The binder covered a stretch of the target, an mRNA interferase from the endosymbiont GvMRE of Glomus versiforme, that ran from a largely hydrophobic loop along a short strand and across a helix to the C-terminal tail. Acidic side chains bordered this surface.

Target sequence: MTIVKNNFPKKGEIWLLRNSERIKELKKDYRPVLIISNDERNEYDDSVVVVPTTTDDLENILPVEVFIDNTSETGLDYPSKILCDSPFTWNKEIRFERKLGTADKETMEQVKKAWSLAFIWE

Starting design, a 92-residue minibinder: HDDDDDDDGRRRWFERLRRRGGSRRVRRLYREWADSYFDYLRRRLPRFSPDQALRILRAFRNQVRQLYRAIGEDSSELERRIDRAERAVRRR

All structures and binding outcomes here were computed, and none was measured in an experiment.

The binder's second helix supplied most of the interface. Its Tyr30 and Trp33 lay against the target's Pro63 and Leu117, its Tyr37 and Tyr40 hydrogen-bonded to the backbone of target Phe67, and its Arg43, Arg44 and Arg47 faced the target's acidic Asp69, Asp104 and Glu106. The first and third helices met the target's loop. Each round altered the best design so far, and substitutions were carried forward only when the variant came out ahead.

## Round 1: R10Y and Q63E

R10Y with Q63E came out far behind the starting design in the prediction. The binder's Arg10, in the first helix, and Gln63, in the third, had hydrogen-bonded to the target's backbone at Asn60 and Ile61, respectively. The variant could not be placed reliably. Glutamate's inability to donate such a bond may have mattered, but neither substitution was tested alone.

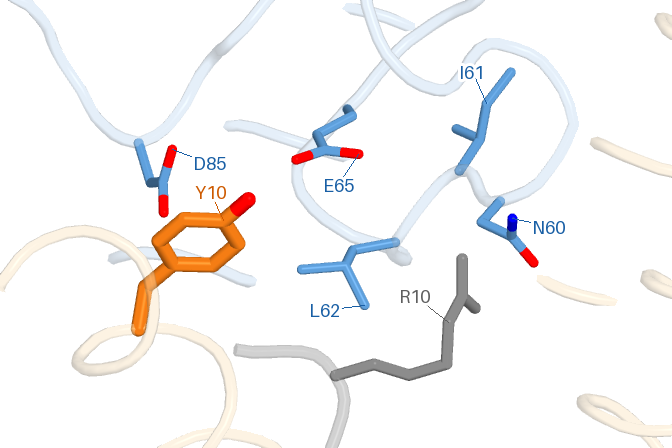
R10Y, laid onto the earlier design's pose near target Asn60, Ile61 and Leu62, with the old side chain gray, the new one orange and target residues blue. Each close-up shows one of several predicted models, with close polar atoms joined by dashes; a bond that most other predictions lack is treated as absent in the text.

## Round 2: L29G

The predicted effect of L29G, in the second helix, was negative. Leu29 had rested against the target's Ile120, whereas glycine only grazed target Leu117. New contacts elsewhere, with the target's Leu62 and Glu122, did not compensate. Glycine probably cost both hydrophobic cover and helix stability.

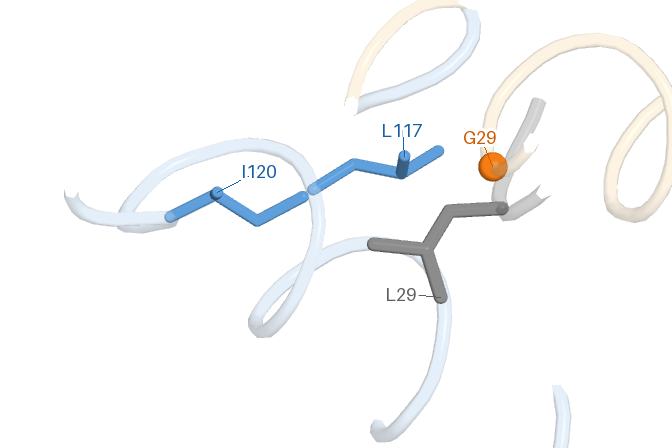
L29G beside target Leu117 and Ile120.

## Round 3: R10Q and Y37S

Combining R10Q with Y37S put the variant behind in the prediction. No dependable binding geometry emerged, so its contacts were unknown. Serine is probably too short to replace the binder's Tyr37, which had spanned target Val66 and Gln110 and reached the Phe67 backbone, although losing binder Arg10 may also have contributed.

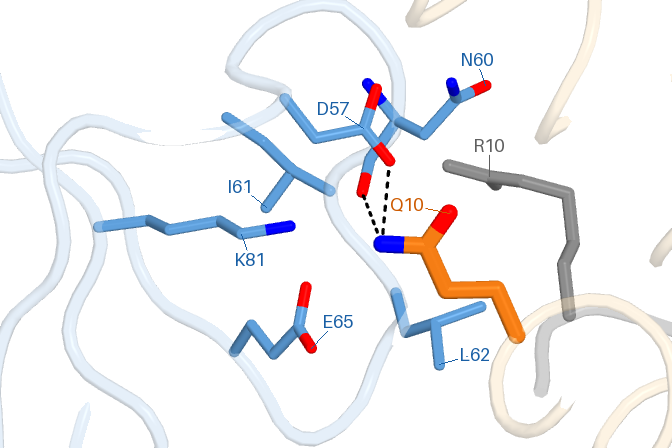
R10Q near target Asn60, Leu62 and Glu65.

## Round 4: I56F

I56F, in the third helix, came out ahead in the prediction and became the best design so far. Isoleucine had made no lasting contact, but phenylalanine reached the target's Leu58, Glu59 and Phe67. The larger ring plausibly covered hydrophobic surface that had been left open. Elsewhere, binder Tyr37 picked up target Ile61, and binder Arg10 formed a salt bridge with target Asp85.

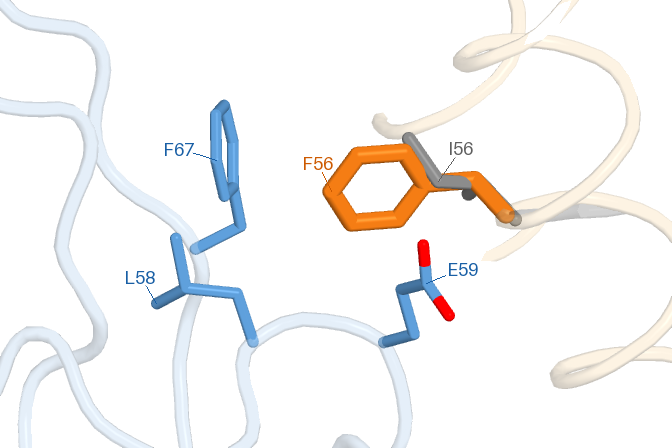
I56F with target Leu58, Glu59 and Phe67.

## Round 5: Y30W and A59R

Together, Y30W and A59R had a negative predicted effect. Tryptophan kept tyrosine's contacts with target Pro63 and Leu117. In the third helix, arginine touched target Glu59 as alanine had and added a hydrogen bond to Asn60. However, binder Phe56 lost contact with target Phe67, which may have outweighed the new bond.

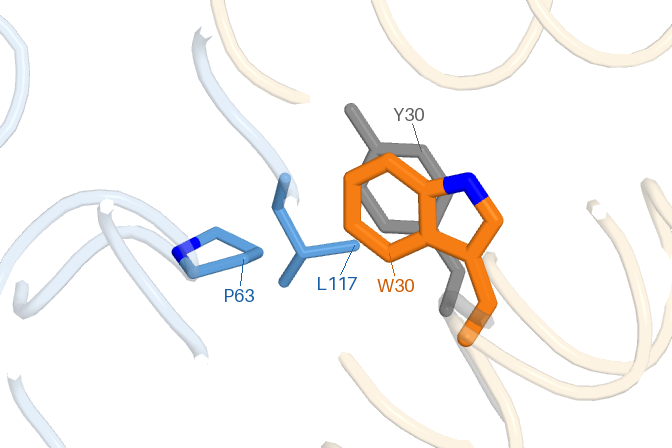
Y30W beside target Pro63 and Leu117.

## Round 6: G9R

G9R left the prediction essentially unchanged and was not kept. Glycine at this first-helix position had no stable partner, and arginine merely brushed the target's Asp85 and Ser86. Binder Tyr37 also let go of target Ile61, with no evident net cost.

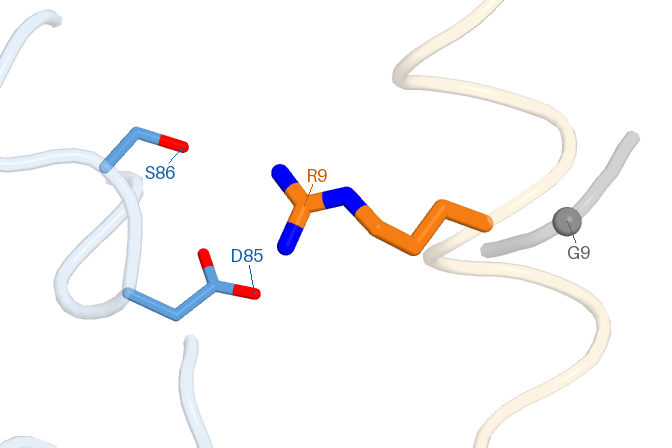
G9R near target Asp85 and Ser86.

## Round 7: W13Y and V26T

The predicted effect of W13Y with V26T was positive, and both joined Phe56 in the best design so far. In the first helix, tyrosine covered the target's Leu62, Pro63 and Val64 as tryptophan had. In the second, threonine stayed against target Ile120 and turned valine's simple contact with Glu122 into a hydrogen bond. A hydroxyl suits a neighbouring carboxylate better than a methyl does, which offers an explanation, though either substitution could have supplied the gain.

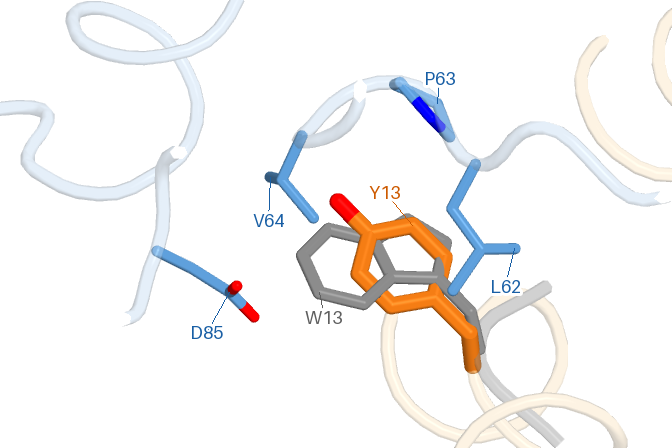
W13Y with target Leu62, Pro63 and Val64.

## Round 8: R10A and R44V

With R10A and R44V, the design fell far behind in the prediction. Binder Arg10 had by now paired with target Glu65, and binder Arg44 with target Asp104 and Glu106. Alanine scarcely reached the target's Leu62, valine settled against its Phe67, and binder Tyr37 and Tyr40 both left target Val66. Removing positive charge from these acidic sites was the likely cost.

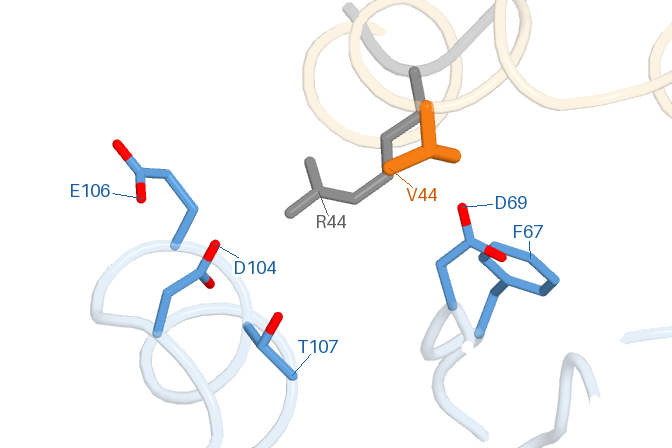
R44V among target Phe67, Asp69, Asp104 and Glu106.

## Round 9: Y40M and A59L

Y40M plus A59L had a strongly negative predicted effect. The ring of binder Tyr40 had nestled among target Val66, Glu106, Thr107 and Gln110, with hydrogen bonds to Thr107 and the Phe67 backbone, while binder Ala59 had simply touched target Glu59. The variant's position was uncertain, but methionine's lack of a ring and hydroxyl is a reasonable suspect.

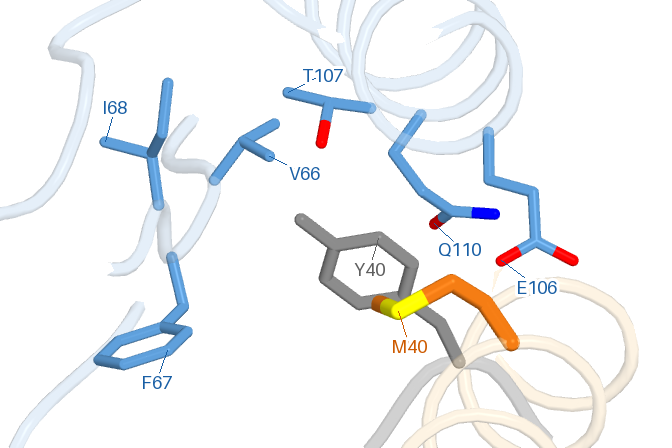
Y40M near target Val66, Phe67, Thr107 and Gln110.

## Round 10: S36E

S36E, in the second helix, came out behind in the prediction. Serine had hydrogen-bonded to the target's Gln110 and sat against its Lys113. Glutamate hardly engaged either, forming no salt bridge despite the nearby lysine, and binder Tyr37 lost target Val66. A small polar side chain seemed to fit this spot better.

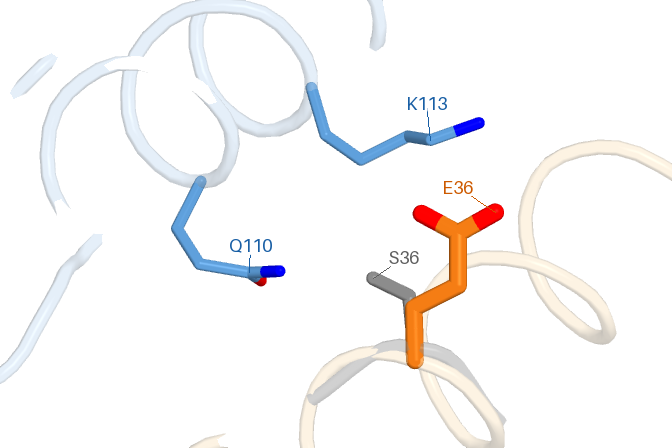
S36E beside target Gln110 and Lys113.

## Round 11: R44Q and F56L

For R44Q with F56L, the predicted effect was large and negative. Glutamine gave up arginine's salt bridges to target Asp104 and Glu106, only skimming Phe67 and Glu106. Leucine lost phenylalanine's contact with target Phe67 and was left with a faint hold on Leu58 and Glu59. Reduced charge pairing and reduced hydrophobic cover could both have contributed.

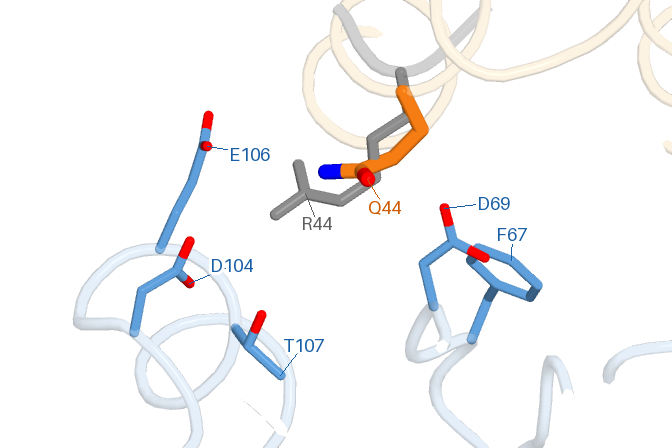
R44Q among target Phe67, Asp104 and Glu106.

## Round 12: Y37S and Y40H

The variant carrying Y37S and Y40H finished far behind in the prediction. Both tyrosines had bonded to the backbone of target Phe67 and covered Val66, and neither replacement did. Serine just reached target Gln110, while histidine kept Glu106 and Gln110. Binder Arg44 also lost its salt bridge to target Glu106. The shorter side chains apparently could not span the gap to the strand.

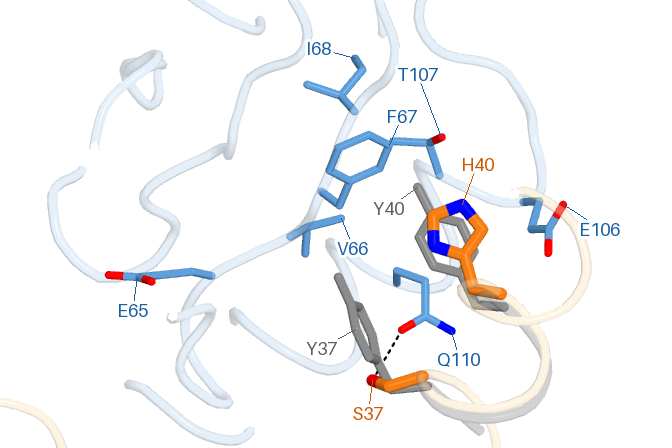
Y40H and Y37S with target Val66, Phe67, Glu106 and Gln110.

## Round 13: D2Y and W33M

D2Y and W33M together gave a strongly negative predicted effect. Binder Asp2, in the first helix, had no regular contact, whereas Trp33 had bridged target Pro63 and Leu117. Losing that broad ring seemed the likelier cause, but the changes came together and the modelled complex was too uncertain to settle it.

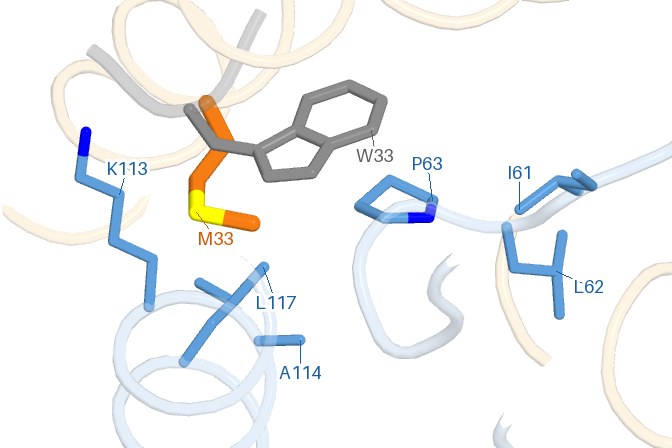
W33M near target Pro63, Lys113 and Leu117.

## Round 14: Y37V and F56Y

Y37V with F56Y came out far behind in the prediction. Valine abandoned the target's Ile61, Val66 and Phe67 backbone, retaining only a glancing contact with Gln110. Binder Tyr56 kept target Phe67 but lost Leu58 and Glu59, and binder Tyr40 slipped off target Val66. New hydrogen bonds from binder Arg25 and Trp33 to the target's backbone at Trp121 and Pro63 apparently could not make up for this.

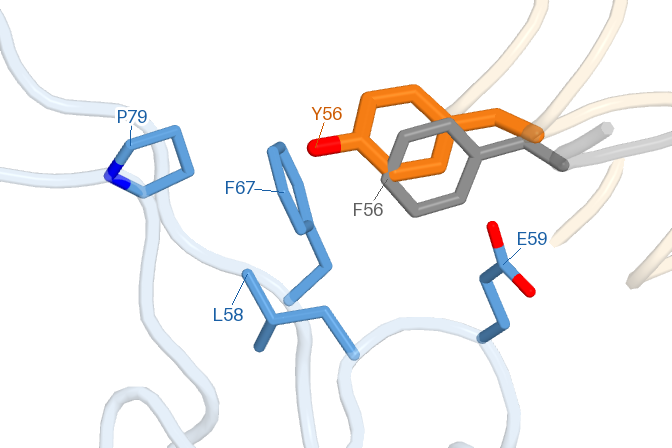
F56Y with target Leu58, Glu59, Phe67 and Pro79.

## Round 15: Y40H

On its own, Y40H had a large negative predicted effect. The variant had no trustworthy placement, but this single change showed how much depended on binder Tyr40. Histidine is aromatic and can form hydrogen bonds, so what it probably lacked was tyrosine's reach to target Thr107 and the Phe67 backbone.

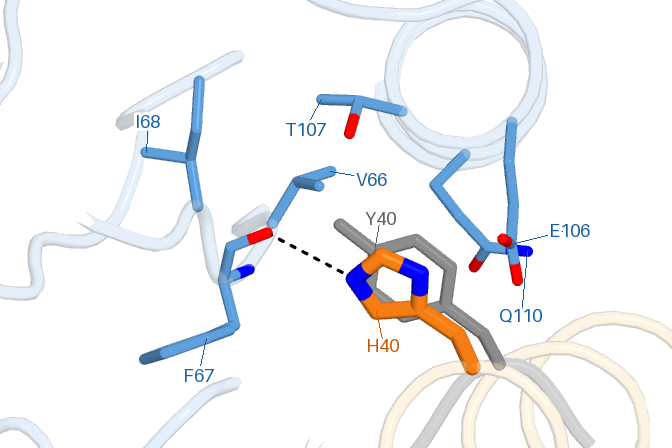
Y40H near target Val66, Phe67 and Thr107.

## Round 16: Y40N and R55M

Pairing Y40N with R55M left the design far behind in the prediction. Of tyrosine's partners, asparagine kept only target Glu106, to which it hydrogen-bonded. In the third helix, methionine still touched target Glu59 but lacked arginine's salt bridge. Binder Tyr37 also lost target Val66, Phe67 and Gln110, suggesting that the two tyrosines helped seat each other.

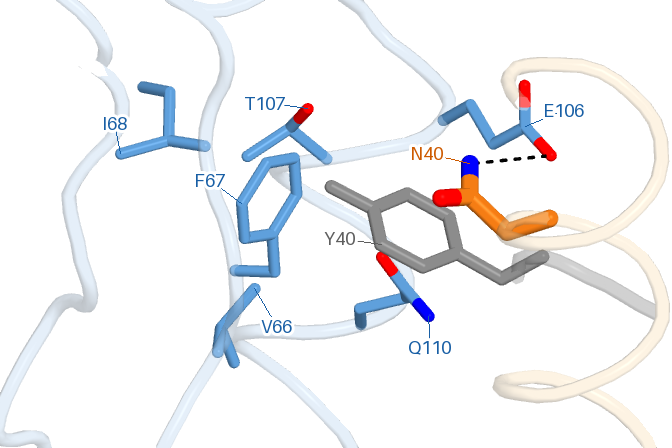
Y40N among target Phe67, Glu106, Thr107 and Gln110.

## Round 17: Y30N and F56Y

The predicted effect of Y30N with F56Y was negative. Asparagine withdrew from target Pro63 and Leu117, and binder Tyr56 this time held target Leu58 and Glu59 but not Phe67. Binder Ser23 and Thr26 lost their hydrogen bonds to target Glu122, and binder Tyr37 left target Val66. Poorer hydrophobic cover at either substituted site may have been responsible.

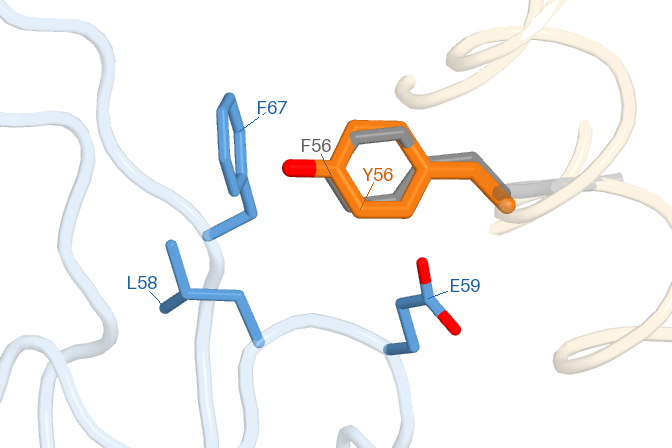
F56Y beside target Leu58, Glu59 and Phe67.

## Round 18: G9R and Q63N

G9R with Q63N came out ahead in the prediction, and both were kept. Where glycine had offered no contact, arginine now lay along target Leu62 and formed a salt bridge with Glu65. Binder Gln63 had drifted to the edge of target Ile61 and Leu62, and the shorter asparagine restored the hydrogen bond to the Ile61 backbone.

The gain came despite like charges approaching (binder Arg9 and target Lys81, binder Asp6 and target Asp57) and binder Ala59 losing target Glu59. Since G9R alone had been neutral in an earlier background, Asn63 or the combination may have made the difference.

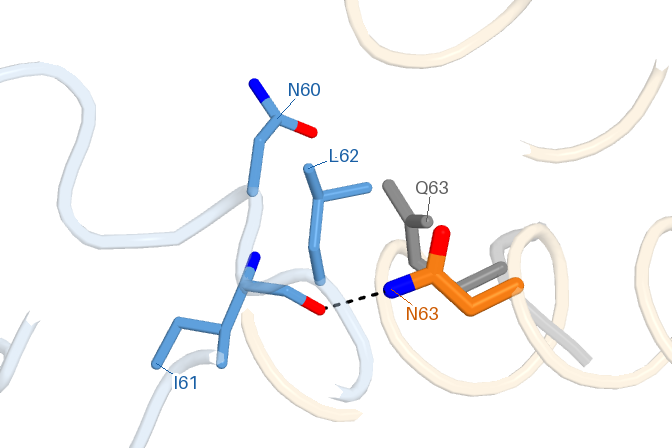
Q63N with target Asn60, Ile61 and Leu62.

## The resulting design

Best design overall: HDDDDDDDRRRRYFERLRRRGGSRRTRRLYREWADSYFDYLRRRLPRFSPDQALRFLRAFRNNVRQLYRAIGEDSSELERRIDRAERAVRRR

It carried G9R, W13Y, V26T, I56F and Q63N, and came out far ahead of the starting design in the prediction, with a confidently modelled interface.

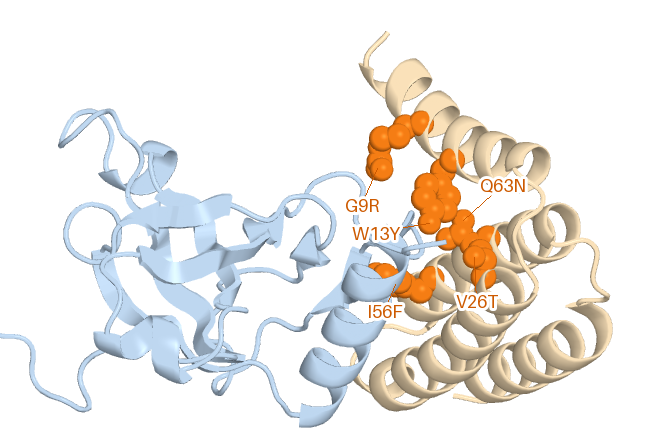
The whole final complex, with the target pale blue, the binder pale orange and the side chains that differ from the start as orange spheres.

## What this target wants from a binder

The predictions favored an aromatic face on the binder's second helix. Tyrosines at 37 and 40 covered target Val66 while bonding to the Phe67 backbone, and the evidence was most direct for position 40. Binder Tyr30 and Trp33 covered target Pro63 and Leu117. Hydrophobic contact extended outward through binder Tyr13 on the target's loop, Leu29 on target Ile120, and Phe56 between target Leu58 and Phe67.

Around that core, the predictions favored arginines facing the acidic rim, as at binder position 44, and compact polar side chains where a hydrogen bond lay close: binder Ser36 to target Gln110, binder Thr26 to target Glu122, and binder Asn63 to the target's Ile61 backbone. Several of these preferences rested on paired substitutions.

The changes to avoid, on these predictions, were shrinking the aromatics of the second helix, neutralizing Arg44, and placing glycine at 29 or glutamate at 36. Every variant that replaced binder Arg10 or Phe56 also fell behind, though always alongside another change. New hydrogen bonds did not rescue variants that gave up aromatic contact with the target's strand.